The target is a thioredoxin protein from Burkholderiales.

Target sequence: MAPLLVACLCAQWCGICRDWRAGFDALAAQLPPNVAVRWAWIDVEDCADALGDFEPPNFPVLAVQRGGDLLYCAPLPQQPALWLRVLTELARVDGAAARQLAQQAAKAGLPDLRSLI

Starting nanobody, numbered sequentially along the chain: QVQLQESGGGLVQPGGSLRLSCAASGFRVRIFGISWVRQAPGEGREWVSSIIGFEDTTYYADSVKGRFTIARDNVKNTLYLLMDSLKSDDTAVYYCARSSKGKELTSWGQGTQVTVSS

Co-folded model of the target and the binder:
């Protein structure tokens, strides 16, 4: 399977985002090493043109993509255990389940994460 | 493509009121910091007011504090500047501008002229 691209979308003006950065950066050491993951911190102010009408209700936003398929895009409370649980579940998803997640995630209106990094 | 269009300027007497509008497209005003900046003839640009964050935190230059109100309508994707108690010193072209990371202004509209004279 293609590697996961795991992104946190945030804004510098958001205090919760500034507080979460270290916890996000620490997640890489806590996933199994056989899960191929690329990690990205995306400041929405750096990619305004690409984001267009994307307007999440809150930050931080977890976005997870495999290849060209966005599998998850939603605000997630800044709790490491919760992020790890979601990521562990997404790492195991394939086939029809992955297609269903991608259909749901597409409703967020986020462009391909590869264009944001 | 990011676009900003100011409107609502005009000629007004001292003590009068005016509402400026800034229609934004290509980005969502709720997500970014947005500011009003003005430029009087023969002078540099002067920051006037900013609004940022999900809780609509507002900031004002001392020269306009108590007289001007910044607001935004996230549904219409539009920024406003309500100007009360206008003075001749408020005569300027008013621009709206998108901030980057709260400090750098990276996109600008074309401006709207406000003239305060008797």
């Amino acid at each position: 399977m293609a590697p996961l691209l795991v992104a946190c979308l945030c804004a510098q003006w958001c205090g919760i985002c500034r507080d979460w950065r270290a916890g996000f950066d620490a997640l890489a050491a806590q996933l199994p090493p056989n899960v191929a993951v690329r990690w990205a911190w995306i400041d929405v102010e750096d990619c305004a043109d690409a984001l267009g009408d994307f307007e999440p209700p809150n930050f931080p936003v977890l976005a997870v993509q495999r290849g060209g398929d966005l599998l998850y895009c939603a605000p997630l409370p800044q709790q490491p255990a919760l992020w790890l649980r979601v990521l562990t579940e997404l790492a195991r998803v394939d086939g029809a389940a992955a297609r269903q997640l991608a259909q749901q995630a597409a409703k967020a209106g986020l462009p391909d994460l590869r264009s944001l990094i | 493509q990011v676009q900003l269009q100011e409107s609502g300027g005009g000629l007004v007497q001292p003590g009068g009121s005016l509402r400026l509008s800034c229609a934004a497209s290509g980005f969502r005003v709720r997500i970014f910091g947005i500011s009003w900046v003005r430029q009087a003839p023969g002078e540099g640009r002067e920051w006037v007011s900013s609004i940022i964050g999900f809780e609509d935190t507002t900031y004002y230059a001392d020269s306009v504090k108590g007289r001007f109100t910044i607001a935004r309508d996230n549904v219409k994707n539009t920024l406003y500047l309500l100007m009360d108690s206008l003075k001749s010193d408020d005569t300027a072209v008013y621009y709206c501008a998108r901030s980057s990371k709260g400090k750098e202004l990276t996109s600008w509209g074309q401006g709207t002229q406000v003239t305060v004279s008797s």

All structures and binding effects described here were computed rather than measured.

## Design 1: I31H

The binder's I31, in CDR1, lay against target E55 and P56, and its backbone hydrogen-bonded to target W13. The predicted outcome of I31H was a large loss of binding. No reliable complex emerged, so the start remained the running best. A polar ring probably suited this largely nonpolar spot poorly.

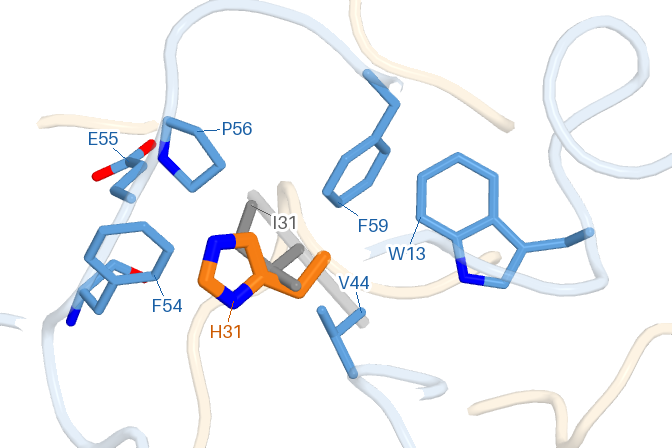
I31H, with the old side chain gray, the new one orange, and target residues including W13, E55 and P56 blue. Here and below, any dashes link polar atoms that lie close in one sampled model; some don't hold up in repeat predictions, and the text doesn't count them.

## Design 2: R30M

R30, also in CDR1, rested on target E55 and hydrogen-bonded to the target backbone at P56 and P57. The computed effect of R30M on binding was a steep reduction from the running best. The binder could not be placed with confidence, plausibly because methionine cannot donate those hydrogen bonds.

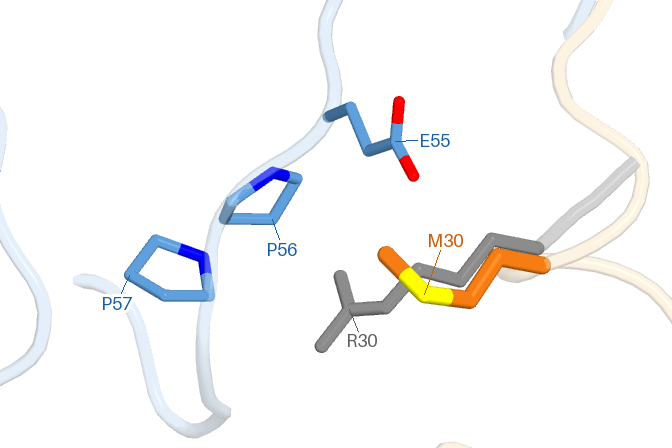
R30M beside target E55, P56 and P57.

## Design 3: R28K and G53P

The binder's R28 contacted target D53 and formed a salt bridge with target E55, while G53, in CDR2, grazed target W13. Together, R28K and G53P were predicted to render the binder far less potent at binding. Its position became uncertain. Either lysine's shorter reach or proline's rigid backbone could have been responsible.

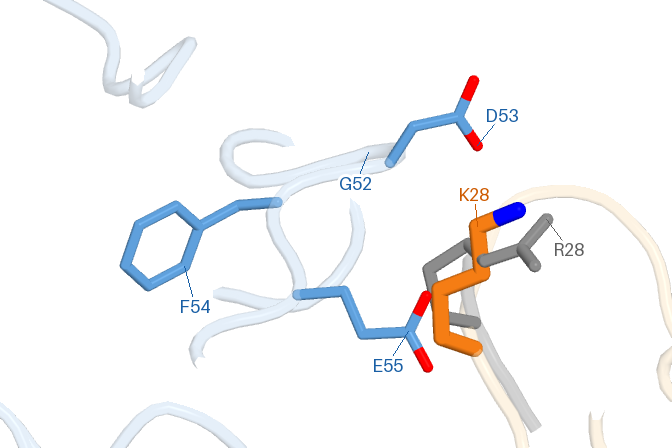
R28K beside target residues G52 to E55.

## Design 4: R30Y and G53V

These replacements changed the arginine that bonded to the target backbone and the glycine near target W13. Once R30Y and G53V were made, the modelled interaction was severely undermined. There was no dependable structure to inspect, but tyrosine may have lost the hydrogen bonds, and valine may have crowded the tryptophan.

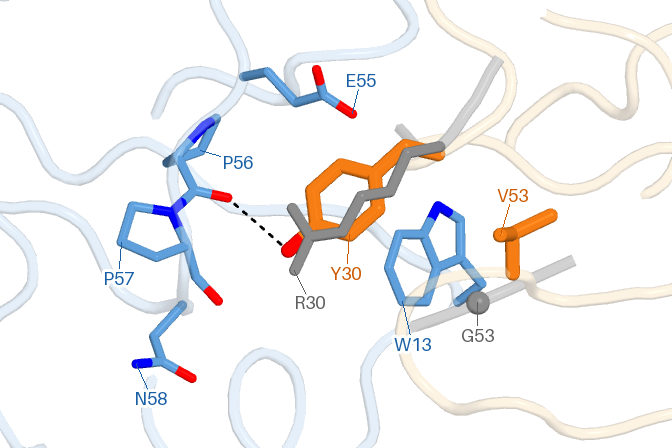
R30Y and G53V with target W13 and E55 to N58.

## Design 5: R28G and R98K

R28 paired with target E55, and R98, in CDR3, with target D49. The binder with R28G and R98K was expected to bind much less avidly than the running best. No convincing arrangement was found. Glycine cannot form a salt bridge and lysine might have altered the other, though their effects were not separated.

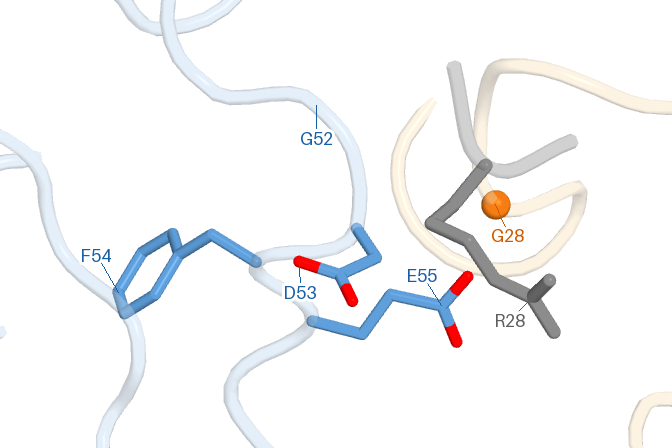
R28G beside target residues G52 to E55.

## Design 6: I31L and S100R

The binder's I31 sat against target E55 and P56, while S100, in CDR3, only brushed target E45. The predicted outcome of I31L and S100R was a gain in binding, and both entered the running best.

L31 kept the bond to target W13 and the contact with P56, but left E55. R100 leaned on target E45 and formed a salt bridge with D46, while binder K101 lost contact with target D43. Extra positive charge beside this acidic helix was a likely benefit, although neither replacement was tested alone.

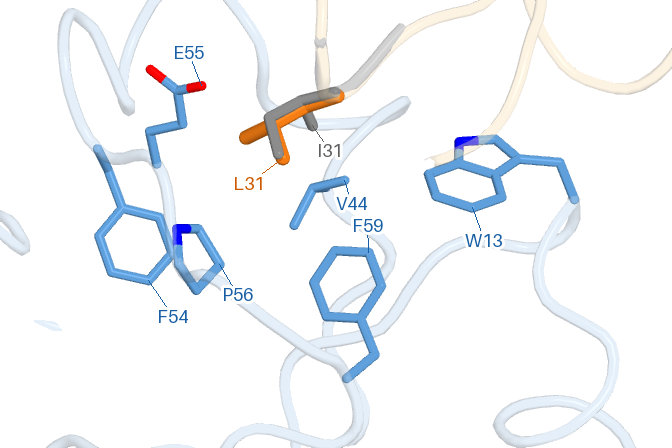
I31L among target W13, V44, F54, E55, P56 and F59.

## Design 7: F27Q and L31F

In CDR1, F27 skimmed target G52, and L31 engaged target W13 and P56. Judged against the new running best, F27Q with L31F sharply reduced predicted binding. The complex was no longer well defined. Phenylalanine may have been too bulky at position 31, or F27 may have been supporting the loop.

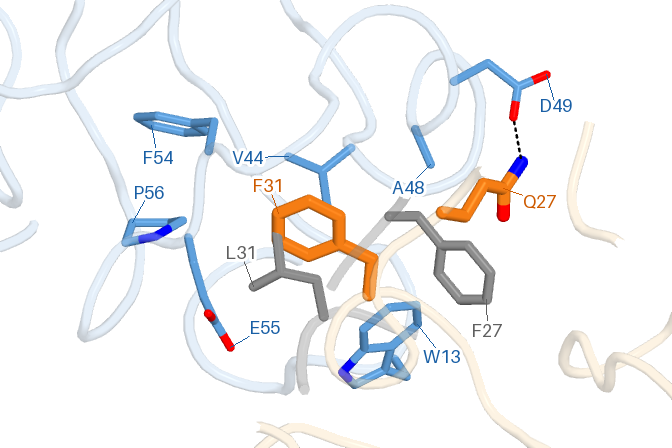
L31F and F27Q with target residues including W13, A48, D49 and P56.

## Design 8: R30W and S99R

The binder's R30 touched target E55 and P57 and still bonded to the backbone there; S99 made slight contact with target E45. R30W and S99R were predicted to leave the binder far less potent at binding. No trustworthy placement resulted. Losing R30's hydrogen bonds again offered an explanation, though R99 could have contributed.

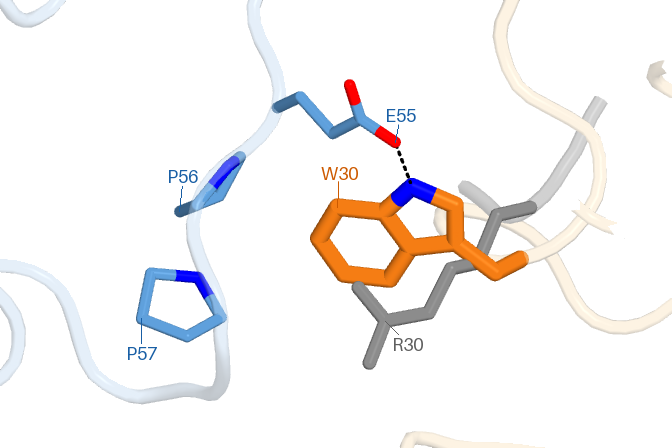
R30W beside target E55, P56 and P57.

## Design 9: R30K

This replacement kept the charge of the residue bonded to target P56 and P57. Once R30K was made, the predicted interaction was weakened. K30 formed a salt bridge with target E55 but made neither backbone hydrogen bond. The loss was milder than with methionine, suggesting that charge helped but that arginine's branched array of donors mattered too.

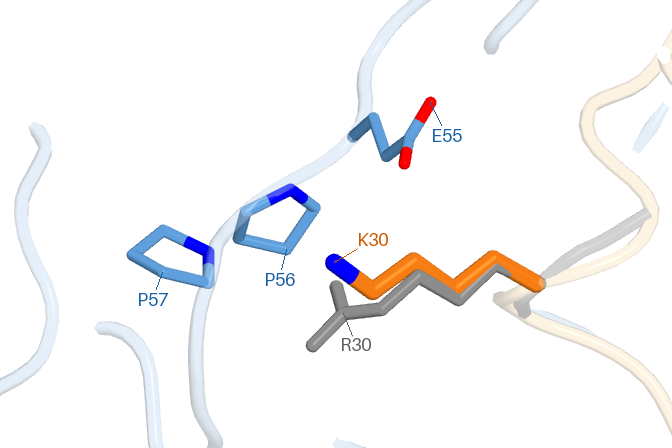
R30K beside target E55, P56 and P57.

## Design 10: K101G and T106V

In CDR3, K101 lay against target Q12 and paired with target D46, whereas T106 had no lasting contact. The binder with K101G and T106V was expected to bind about as avidly as the running best, and neither replacement was kept.

G101 only grazed target Q12 and E45. However, binder V2 gained contact with target A48, and binder R98 hydrogen-bonded to the backbone of target E45, perhaps offsetting the lost salt bridge.

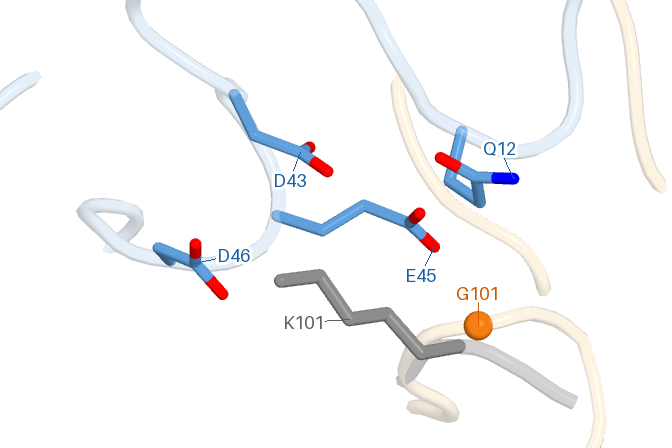
K101G with target Q12, D43, E45 and D46.

## Design 11: D56A and T57D

Neither D56 nor T57, both in CDR2, touched the target consistently. The computed outcome of D56A and T57D was a gain in binding, and both were carried forward. The new residues also stayed out of steady contact, although binder L31 now reached target F54. The contacts did not clearly explain the gain.

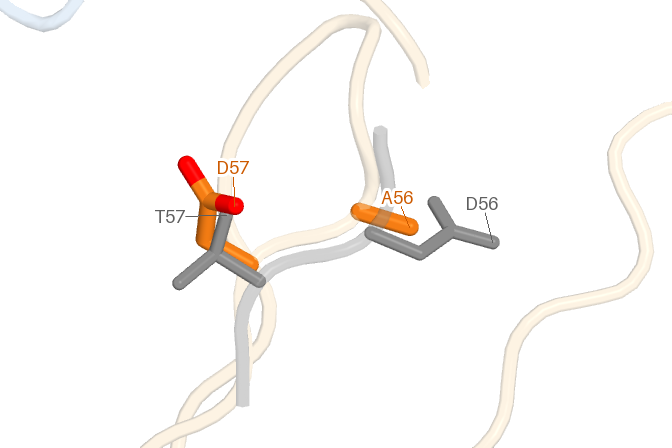
D56A and T57D, with no target residue near enough to draw.

## Design 12: S99N

The binder's S99 made only glancing contact with target E45. The predicted effect of S99N on binding was an improvement, making this the running best. N99 touched E45 just as lightly, and binder R98 lost its salt bridge with target D49. With no new contact to account for the gain, an effect on CDR3 shape was one possibility.

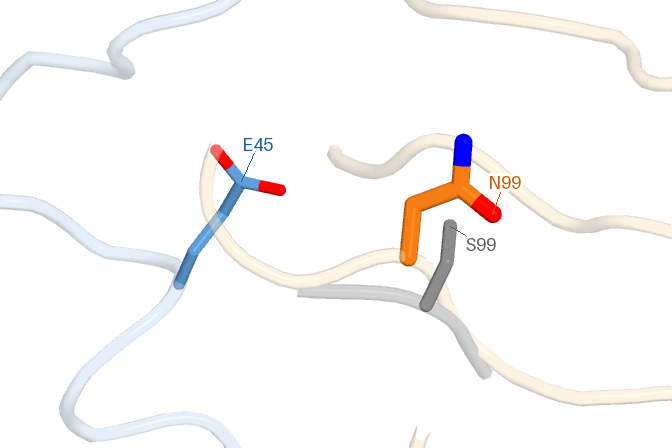
S99N beside target E45.

## Design 13: I34M and N99S

I34, in CDR1, had no persistent target contact, and binder N99 brushed target E45. I34M with the reversion N99S was predicted to render the binder less potent at binding than the running best. R98 regained its bridge to target D49, but K101 lost its interactions with target D43, E45 and D46. The result fitted a preference for N99, without excluding a cost from M34.

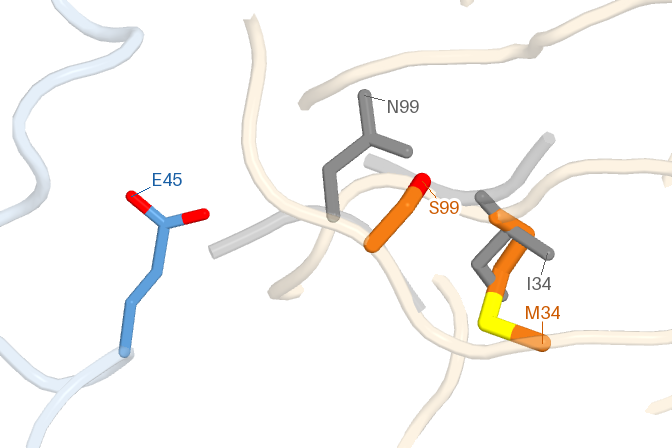
N99S and I34M with target E45.

## Design 14: G26N and R98H

The binder's G26 skimmed target A48 and G52, while its R98 rested on A48 and bonded to the backbone of target E45. Once G26N and R98H were made, the modelled interaction was badly undermined. N26 kept the light contacts and H98 still met A48, but neither H98 nor binder K101 hydrogen-bonded to E45 any longer. Histidine, shorter and mostly neutral, was a plausible cause, though G26N could also have strained CDR1.

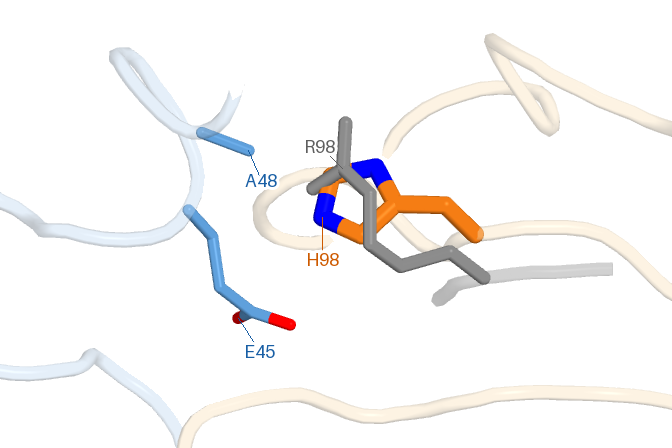
R98H beside target E45 and A48.

## Design 15: R28Y

The binder's R28 lay along target D53 and E55, forming a salt bridge with the latter. The binder with R28Y was expected to bind far less avidly than the running best. Y28 touched both residues and target F54, but the bridge was gone, as was binder K101's backbone bond to target E45. Aromatic packing apparently could not substitute for charge here.

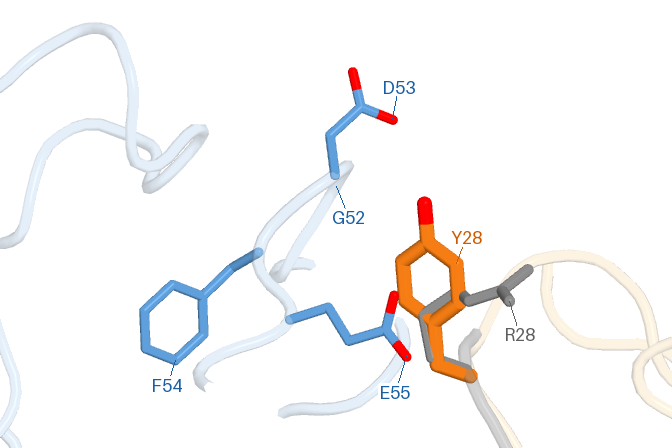
R28Y beside target residues G52 to E55.

## Design 16: G33D

G33, in CDR1, just reached target W13. The predicted outcome of G33D was a large loss of binding. D33 made the same slight contact, so the contacts left the loss unexplained. A carboxylate may have been unwelcome near the tryptophan and an already acidic surface.

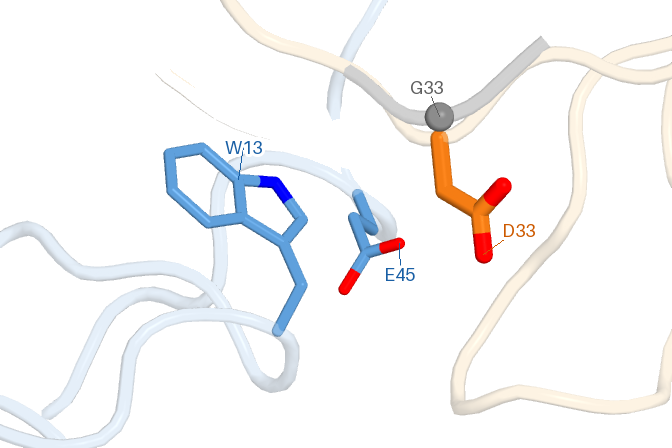
G33D with target W13 and E45.

## Design 17: N99S and R100K

In CDR3, N99 grazed target E45 and R100 paired with target D46. The computed effect of N99S and R100K on binding was a reduction from the running best. K100 lay against E45 without bridging to D46, while binder R98 recovered its bridge to target D49. The lost pairing may have mattered, but reverting N99 could alone have explained the decline.

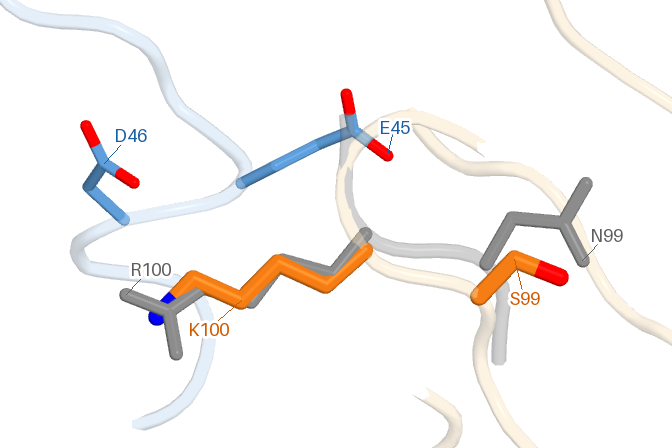
R100K and N99S with target E45 and D46.

## The overall best

Design 12 ranked highest. It carried I31L, D56A, T57D, S99N and R100 in place of S100, had a confidently modelled interface, and was predicted to bind far better than the start.

Final sequence: QVQLQESGGGLVQPGGSLRLSCAASGFRVRLFGISWVRQAPGEGREWVSSIIGFEADTYYADSVKGRFTIARDNVKNTLYLLMDSLKSDDTAVYYCARNRKGKELTSWGQGTQVTVSS

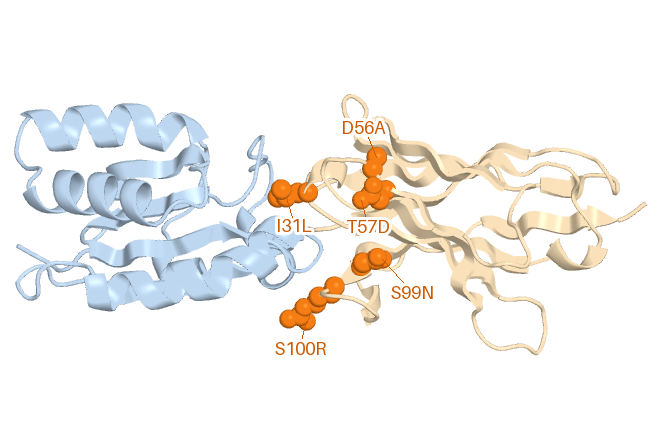
The final complex, with the target pale blue, the binder pale orange, and side chains that differ from the start as orange spheres.

## What the predictions favored

The predictions favored positive charge against this acidic target, alongside a nonpolar patch. In CDR1, that meant arginine at 28 to pair with target E55, arginine at 30 to bond to the target backbone at P56 and P57, and an aliphatic side chain at 31, leucine in the best design. Binder F32 covered target V44, E45 and A48, while binder I52 and F54 met target W13, although these three binder positions were never varied.

In CDR3, the favored combination set R98 against target E45 and A48 and R100 against target D46, with asparagine between them. Binder K101 also engaged this region but appeared replaceable. In CDR2, A56 and D57 were favored as a pair, presumably acting indirectly.

The predictions argued most clearly against tyrosine at binder position 28, methionine or even lysine at 30, histidine at 31 and aspartate at 33. Designs that replaced binder G26, F27, G53 or R98 also fared very poorly, but each carried a second replacement, so those warnings were less certain.